Researcher: The target is 50S ribosomal protein L7/L12, from candidate-phyla bacteria.

Target sequence: MPNKKISKTKLLTLKSELERLESTILRIKQTINEIITPEMQAEETGEQIIEGIFDGEFMVKDEKKYPIPPNYASKSKLVQGDKMKLKILADGSFIYKQIEPVERKNLVGVLEEDEKGYKVRVKDRSYRVLLASITYYNAQAGDNISIIVPENEDSKWAAVEGLV

Starting minibinder: STEMLVPRLKLLLDWAEEKITRIEKHDHSERVKRLRRDFLAARARFKELRSRFRMIMAEINGTEPEPDQ

Structure prediction before any mutation:
């Protein structure tokens, strides 16, 4: 209650500080790209490739979480368990690609909201869904939602296919 | 979101460290020394903010803070 409200205020302040730091890091990236030459880069393969498993929000490799843009994940209908690739280009650009999707099935459930975000209830199970998907469809709690989950494995997360 | 920003900044800092190290093998100018100093300050600030983020999330969730990556 009061402690949770204070913690959310702290989170907003932290977000502002992180955004300011992001600006600083992007300036460092720009300076690097202005200084570095092809000769300096000739000793490397040029690209770093990281492969991991989509956990519903992030790509996970060796217990480390890698960012997946939520709009990309939502539009691409990424499903928990999908094998993903992150390519980091020489200039520091990130490129994401799904390389091995899990087998999938569709379910219909009712959208619910709790303190952790959004979930879709199907009988006695619930699945977390990305906020980006809910925002895209302008969905509200109580709406019937078509979701996509792994066919052969339980999951905590589901992709949103659309409103029903 | 804040949860996605932290790992994004980590990736950028890791990329930057590798590139700065490579630059330093070939370029010893004051510009590169300043770049290294600015990078170190940014990385230190990131570690501080990541620690605060984990503490805040633990307070919100009623759990122990997650360990650093």
């Amino acid at each position: 209650m009061p402690n949770k409200k204070i913690s959310k205020t702290k989170l907003l302040t932290l977000k502002s500080e992180l955004e300011r730091l992001e600006s600083t890091i992007l300036r460092i990236k720009q300076t690097i790209n202005e200084i570095i030459t092809p000769e300096m880069q000739a000793e490397e393969t040029g690209e770093q490739i990281i492969e991991g498993i989509f956990d519903g929000e992030f790509m996970v490799k060796d217990e480390k979480k890698y960012p997946i843009p939520p709009n990309y994940a939502s539009k691409s209908k990424l499903v928990q368990g999908d094998k993903m690739k992150l390519k980091i280009l020489a200039d520091g650009s990130f490129i994401y690609k799904q390389i091995e999707p899990v087998e999938r099935k569709n379910l219909v459930g009712v959208l619910e909201e709790d303190e952790k975000g959004y979930k879709v209830r199907v009988k006695d199970r619930s699945y977390r869904v990305l906020l980006a998907s809910i925002t895209y469809y302008n969905a509200q709690a109580g709406d019937n939602i078509s979701i996509i989950v792994p066919e052969n494995e339980d999951s905590k997360w589901a992709a949103v296919e659309g409103l029903v | 979101s804040t949860e996605m920003l932290v790992p994004r900044l980590k990736l950028l800092l890791d990329w930057a460290e590798e590139k700065i190290t490579r630059i330093e093998k070939h370029d010893h100018s004051e510009r590169v020394k300043r770049l290294r100093r600015d990078f170190l300050a940014a990385r230190a600030r990131f570690k501080e903010l990541r620690s605060r983020f984990r503490m805040i999330m633990a307070e919100i969730n009623g759990t122990e803070p997650e360990p650093d990556q």

All structures and binding outcomes here are predictions from modelled complexes, not measurements.

In the first round, what does R8Y+R22I do to binding? Binder R8 forms a salt bridge with target E22 and touches P67; binder R22 meets M40 and pairs with E43 and E44.

Modeller: It strengthens predicted binding, making this the template, the design we build on. Y8 touches target E22, P67 and now F94, while I22 rests against M40 and E44. Nonpolar contact may outweigh the lost salt bridges, though neither substitution can be credited alone.

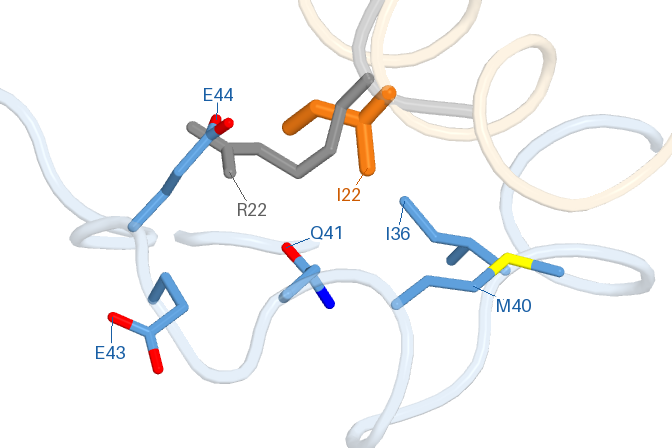
R22I near target M40, E43 and E44, with the old side chain gray, the new orange and target residues blue. Here and below, any dashes link polar atoms that lie close in one sampled model; the text goes by what most predictions agree on, which may be fewer bonds.

Researcher: Binder E18 sits near target E44. Does E18P push affinity up or down?

Modeller: Up, in the prediction, so it joins the template. P18 lies against E44, which also gains a salt bridge with binder K19. Proline usually strains a helix, but removing repulsion between two glutamates probably matters more here.

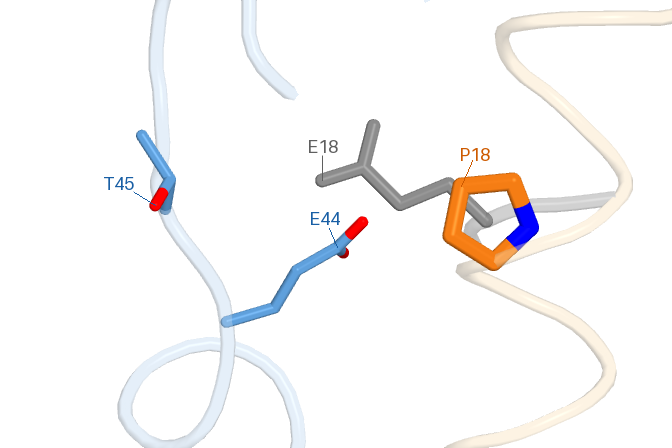
E18P beside target E44 and T45.

Researcher: Binder V32 grazes target I35, while R52 touches L14 and pairs with E17. Does binding drop after V32H+R52E?

Modeller: No, it is predicted to stay level, and the template stands. H32 sits against I35, and E52 keeps L14 but loses the salt bridge, which seems dispensable.

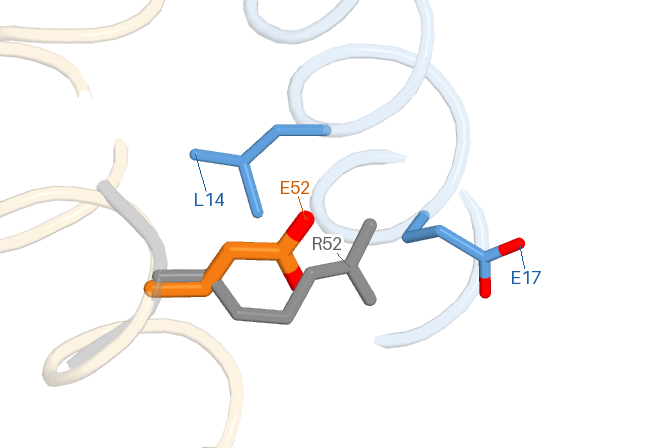
R52E with target L14 and E17.

Researcher: Binder I22 touches target M40, and N61 has no lasting partner. How well does I22M+N61D bind?

Modeller: Probably about as well as before, by the prediction, so neither is kept. M22 also reaches target I36, and D61 stays unengaged. Either nonpolar side chain seems adequate at position 22.

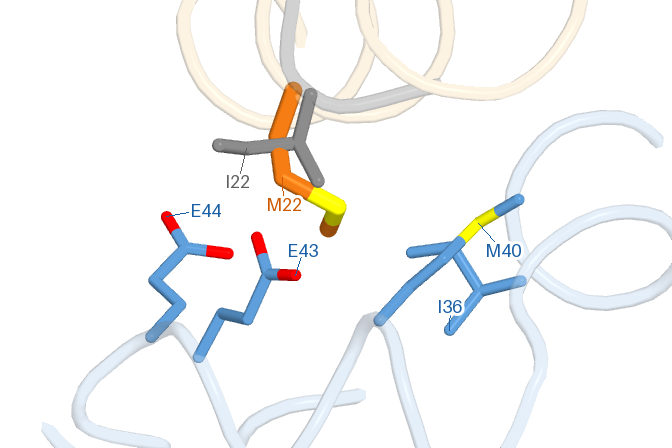
I22M near target I36 and M40.

Researcher: Binder L5 meets target L18, E19 and E22; I56 meets S7, K10, L11 and L14. Is binding better or worse after L5M+I56V?

Modeller: Neither; it is expected to be similar, and the template stays. Both replacements keep the same partners, suggesting these sites tolerate modest changes in hydrophobic shape.

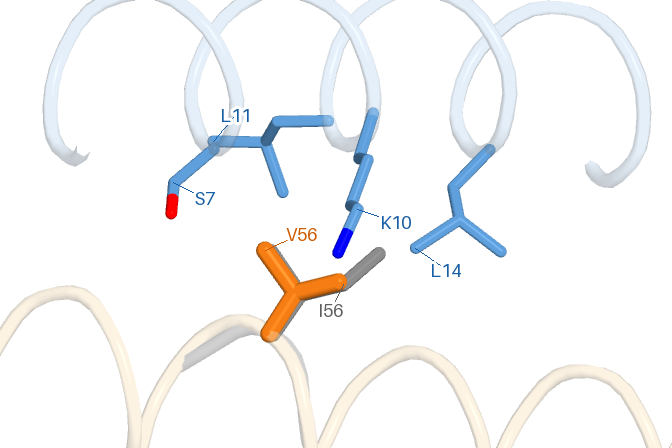
I56V among target S7, K10, L11 and L14.

Researcher: Binder E59 hydrogen-bonds to target S7 and pairs with K10, while I60 touches S7. Will E59R+I60K bind worse?

Modeller: No, about equally in the model, and it is not adopted. R59 puts positive charge near K10, and K60 only brushes target L11. This end of the second helix apparently contributes little.

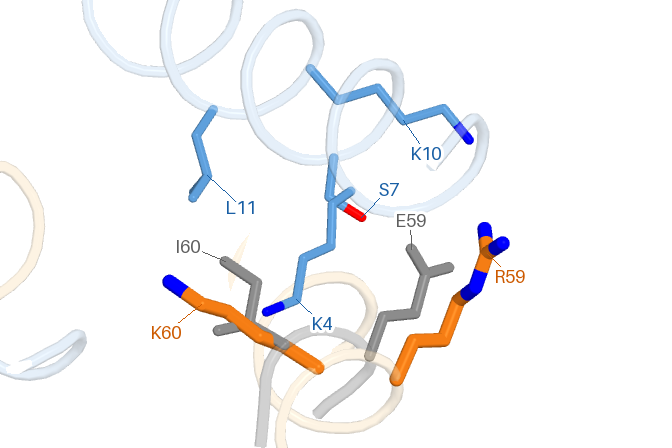
E59R+I60K near target S7, K10 and L11.

Researcher: Binder P7 touches target F58 and P67. K19 meets I32 and I36, pairs with E44, and hydrogen-bonds to Q41 and the A90 backbone. What does P7A+K19P do?

Modeller: It strengthens predicted binding, and both enter the template. A7 keeps P67, while P19 touches I32 and E44 without the lysine's polar bonds. Elsewhere, binder E3 gains a salt bridge to target K65, binder L9 reaches L18, and binder L11 reaches I88. Alanine may let the first helix settle better, but this round cannot separate the substitutions.

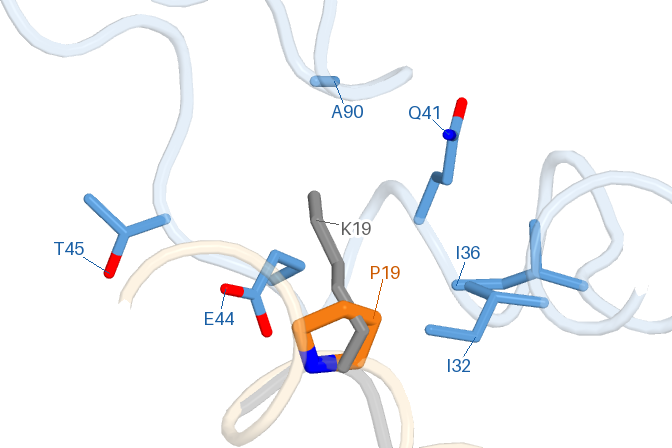
K19P near target I32, Q41, E44 and A90.

Researcher: Binder A7 touches target P67, and I20 touches I32. Which way does A7L+I20L move affinity?

Modeller: Far down, in the prediction, so we keep the template. L7 contacts F58, K65 and P67, but L20 hardly reaches I32. Binder L11 loses target Y66 and I88, and W15 loses K29. Leucine's bulk at position 7 may displace the helix, although I20L could equally be responsible.

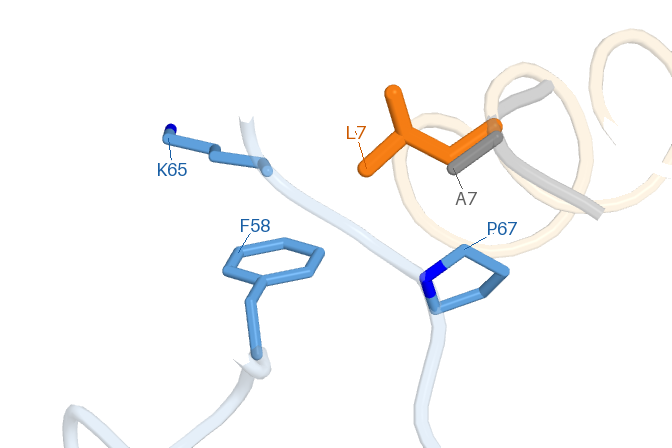
A7L beside target F58, K65 and P67.

Researcher: Binder L9 lies against target L18, L21, E22 and I25; binder L11 against Y66, P67, I88 and F94. Does L9D+L11Y lower binding?

Modeller: Yes, predicted binding falls sharply, and both are discarded. D9 has no stable contact, Y11 trades its site for target I25, and binder M4 loses F58 and I68. A charge facing a greasy surface and a larger ring in a snug site could each unseat the helix.

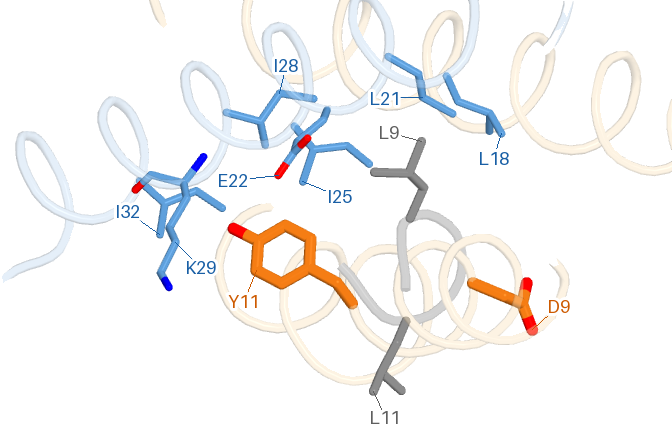
L9D+L11Y with target L18, L21, E22 and I25.

Researcher: How well does the binder do with E59Q alone, given E59's bonds to target S7 and K10?

Modeller: About as well as before, by the prediction, leaving the template unchanged. Q59 gives up both and touches target P2. As with arginine there, the result suggests those bonds are optional.

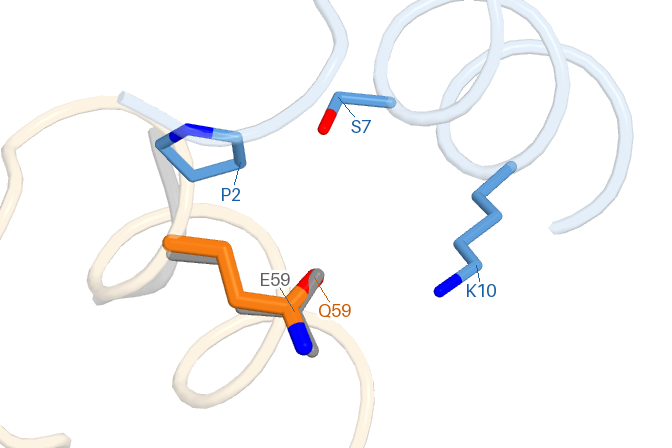
E59Q near target P2, S7 and K10.

Researcher: Binder F53 rests on target L11 and L14. Better or worse after F53V?

Modeller: Neither; modelled binding is similar, and F53 stays. Valine retains only L14. Binder I56 and M57 also cover target L11, perhaps making the ring redundant.

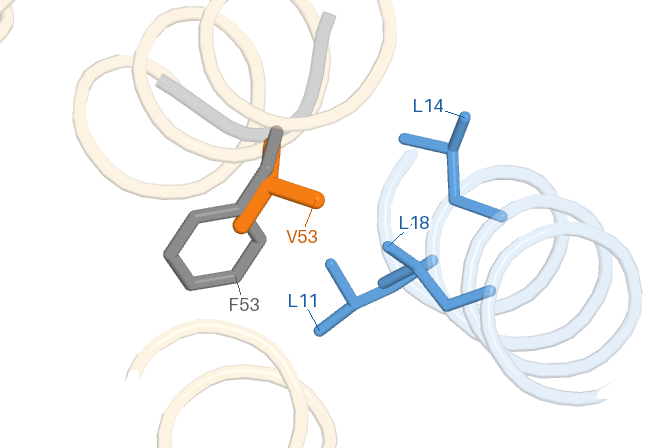
F53V near target L11, L14 and L18.

Researcher: Binder R31 pairs with target E34, and both it and V32 touch I35. Will R31K+V32I bind worse?

Modeller: No, about equally, as computed, so the template holds. Both replacements touch I35, but the salt bridge disappears. Exposed charge pairs compete with water, which may explain the indifference.

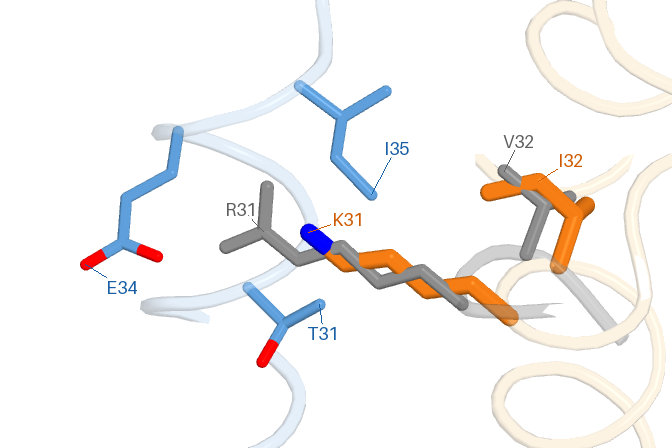
R31K+V32I beside target E34 and I35.

Researcher: Binder E3 touches target F58 and pairs with K65. What does E3G do?

Modeller: Nothing notable; predicted binding holds steady, and E3 remains. Glycine only skims F58 and cannot form the salt bridge, so that bridge is unlikely to explain the gain from P7A+K19P.

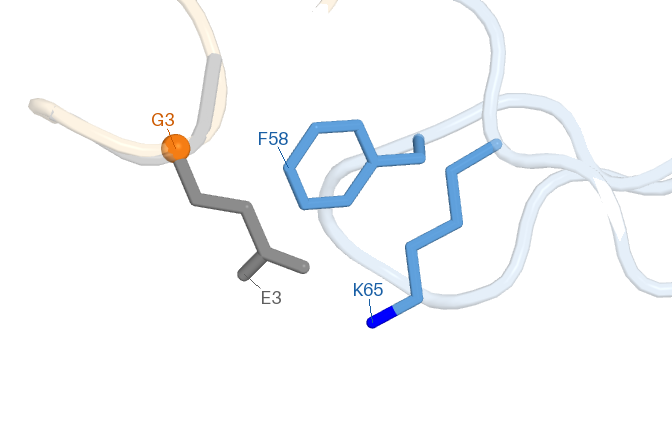
E3G near target F58 and K65.

Researcher: Binder D38 touches target I28, and R52 meets L14 and E17. Does D38N+R52E shift affinity up or down?

Modeller: Neither direction, the prediction suggests, and neither is kept. N38 retains I28 and E52 retains L14. Again, the salt bridge to E17 goes without apparent cost.

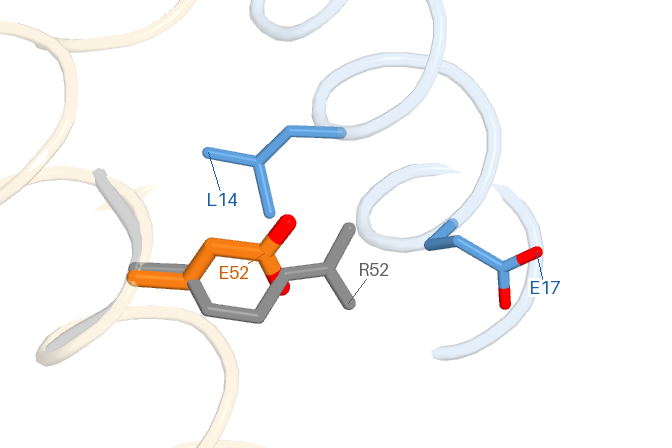
R52E beside target L14 and E17.

Researcher: Binder H26 touches target M40 and hydrogen-bonds to E43. Does binding drop with H26Y?

Modeller: No, it stays level in the model, so H26 stays too. Tyrosine keeps those contacts and adds target E39, while binder K25 pairs with E43. Extra contacts at this edge seem to add little.

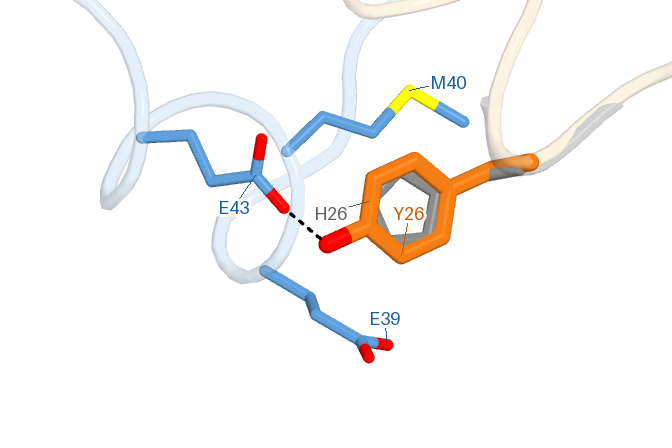
H26Y near target E39, M40 and E43.

Researcher: And how well does H26V+D27T bind? H26 has those same partners, and binder D27, in the loop, brushes target I35.

Modeller: Probably as well as before, going by the prediction; the template is unchanged. V26 keeps only M40, which T27 grazes. Neither a ring nor the hydrogen bond appears necessary.

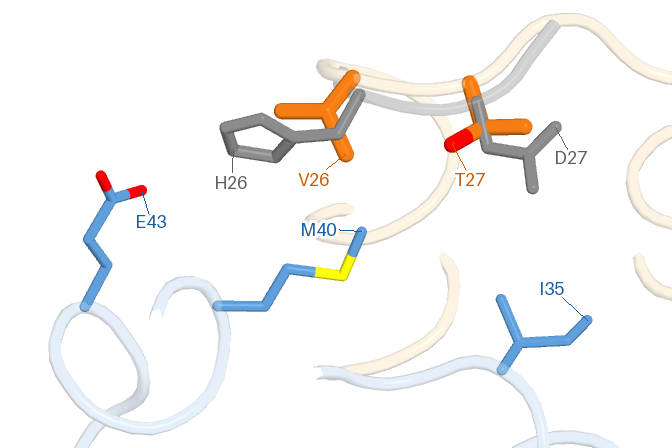
H26V+D27T near target I35, M40 and E43.

Researcher: Binder P19 touches target I32 and E44. Is binding better or worse after P19K?

Modeller: Neither; it is predicted to be similar, and P19 stays. Lysine recovers its bonds to target Q41, E44 and the A90 backbone without benefit. Since undoing K19P costs nothing evident, P7A probably supplied that pair's gain.

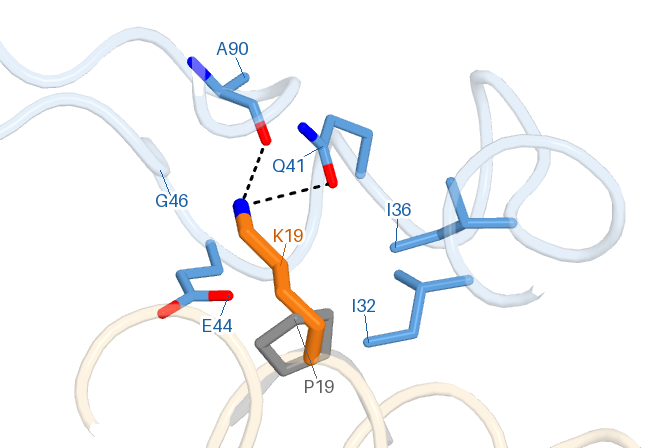
P19K near target I32, Q41, E44 and A90.

Researcher: Which design is best overall?

Modeller: The one carrying P7A+R8Y+E18P+K19P+R22I. It is predicted to bind far better than the start, with a confidently modelled interface.

Final sequence: STEMLVAYLKLLLDWAEPPITIIEKHDHSERVKRLRRDFLAARARFKELRSRFRMIMAEINGTEPEPDQ

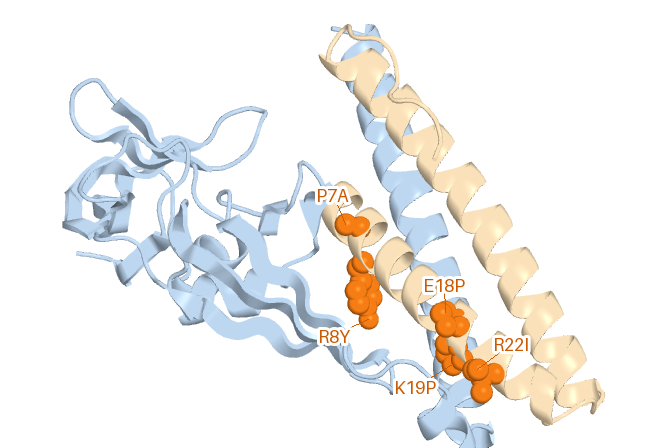
The whole final complex, with the target pale blue, the binder pale orange and side chains differing from the start as orange spheres.

Researcher: What does this target want from a binder?

Modeller: The predictions favor hydrophobic coverage of two surfaces. Along the target's long helix, binder L9 covers L18, L21 and I25, while I20, I23 and L35 gather around I32, and L49 and I56 cover L14. On the neighbouring strands and loops, binder M4, Y8 and L11 engage the patch around P67 and F94, while W15 hydrogen-bonds to the A90 backbone. Several of these were never varied, so their importance is inferred from contacts.

The favored side chains are small at binder position 7, aromatic at 8, leucine at 9 and 11, isoleucine at 20 and nonpolar at 22, though that evidence comes mostly from paired substitutions. Position 18 does better without negative charge beside target E44. Peripheral polar bonds from positions 3, 26, 31, 52 and 59 look optional. The predictions argue most against disturbing the first helix's hydrophobic face, whether by enlarging position 7 while reshaping 20, or by charging position 9 while enlarging 11.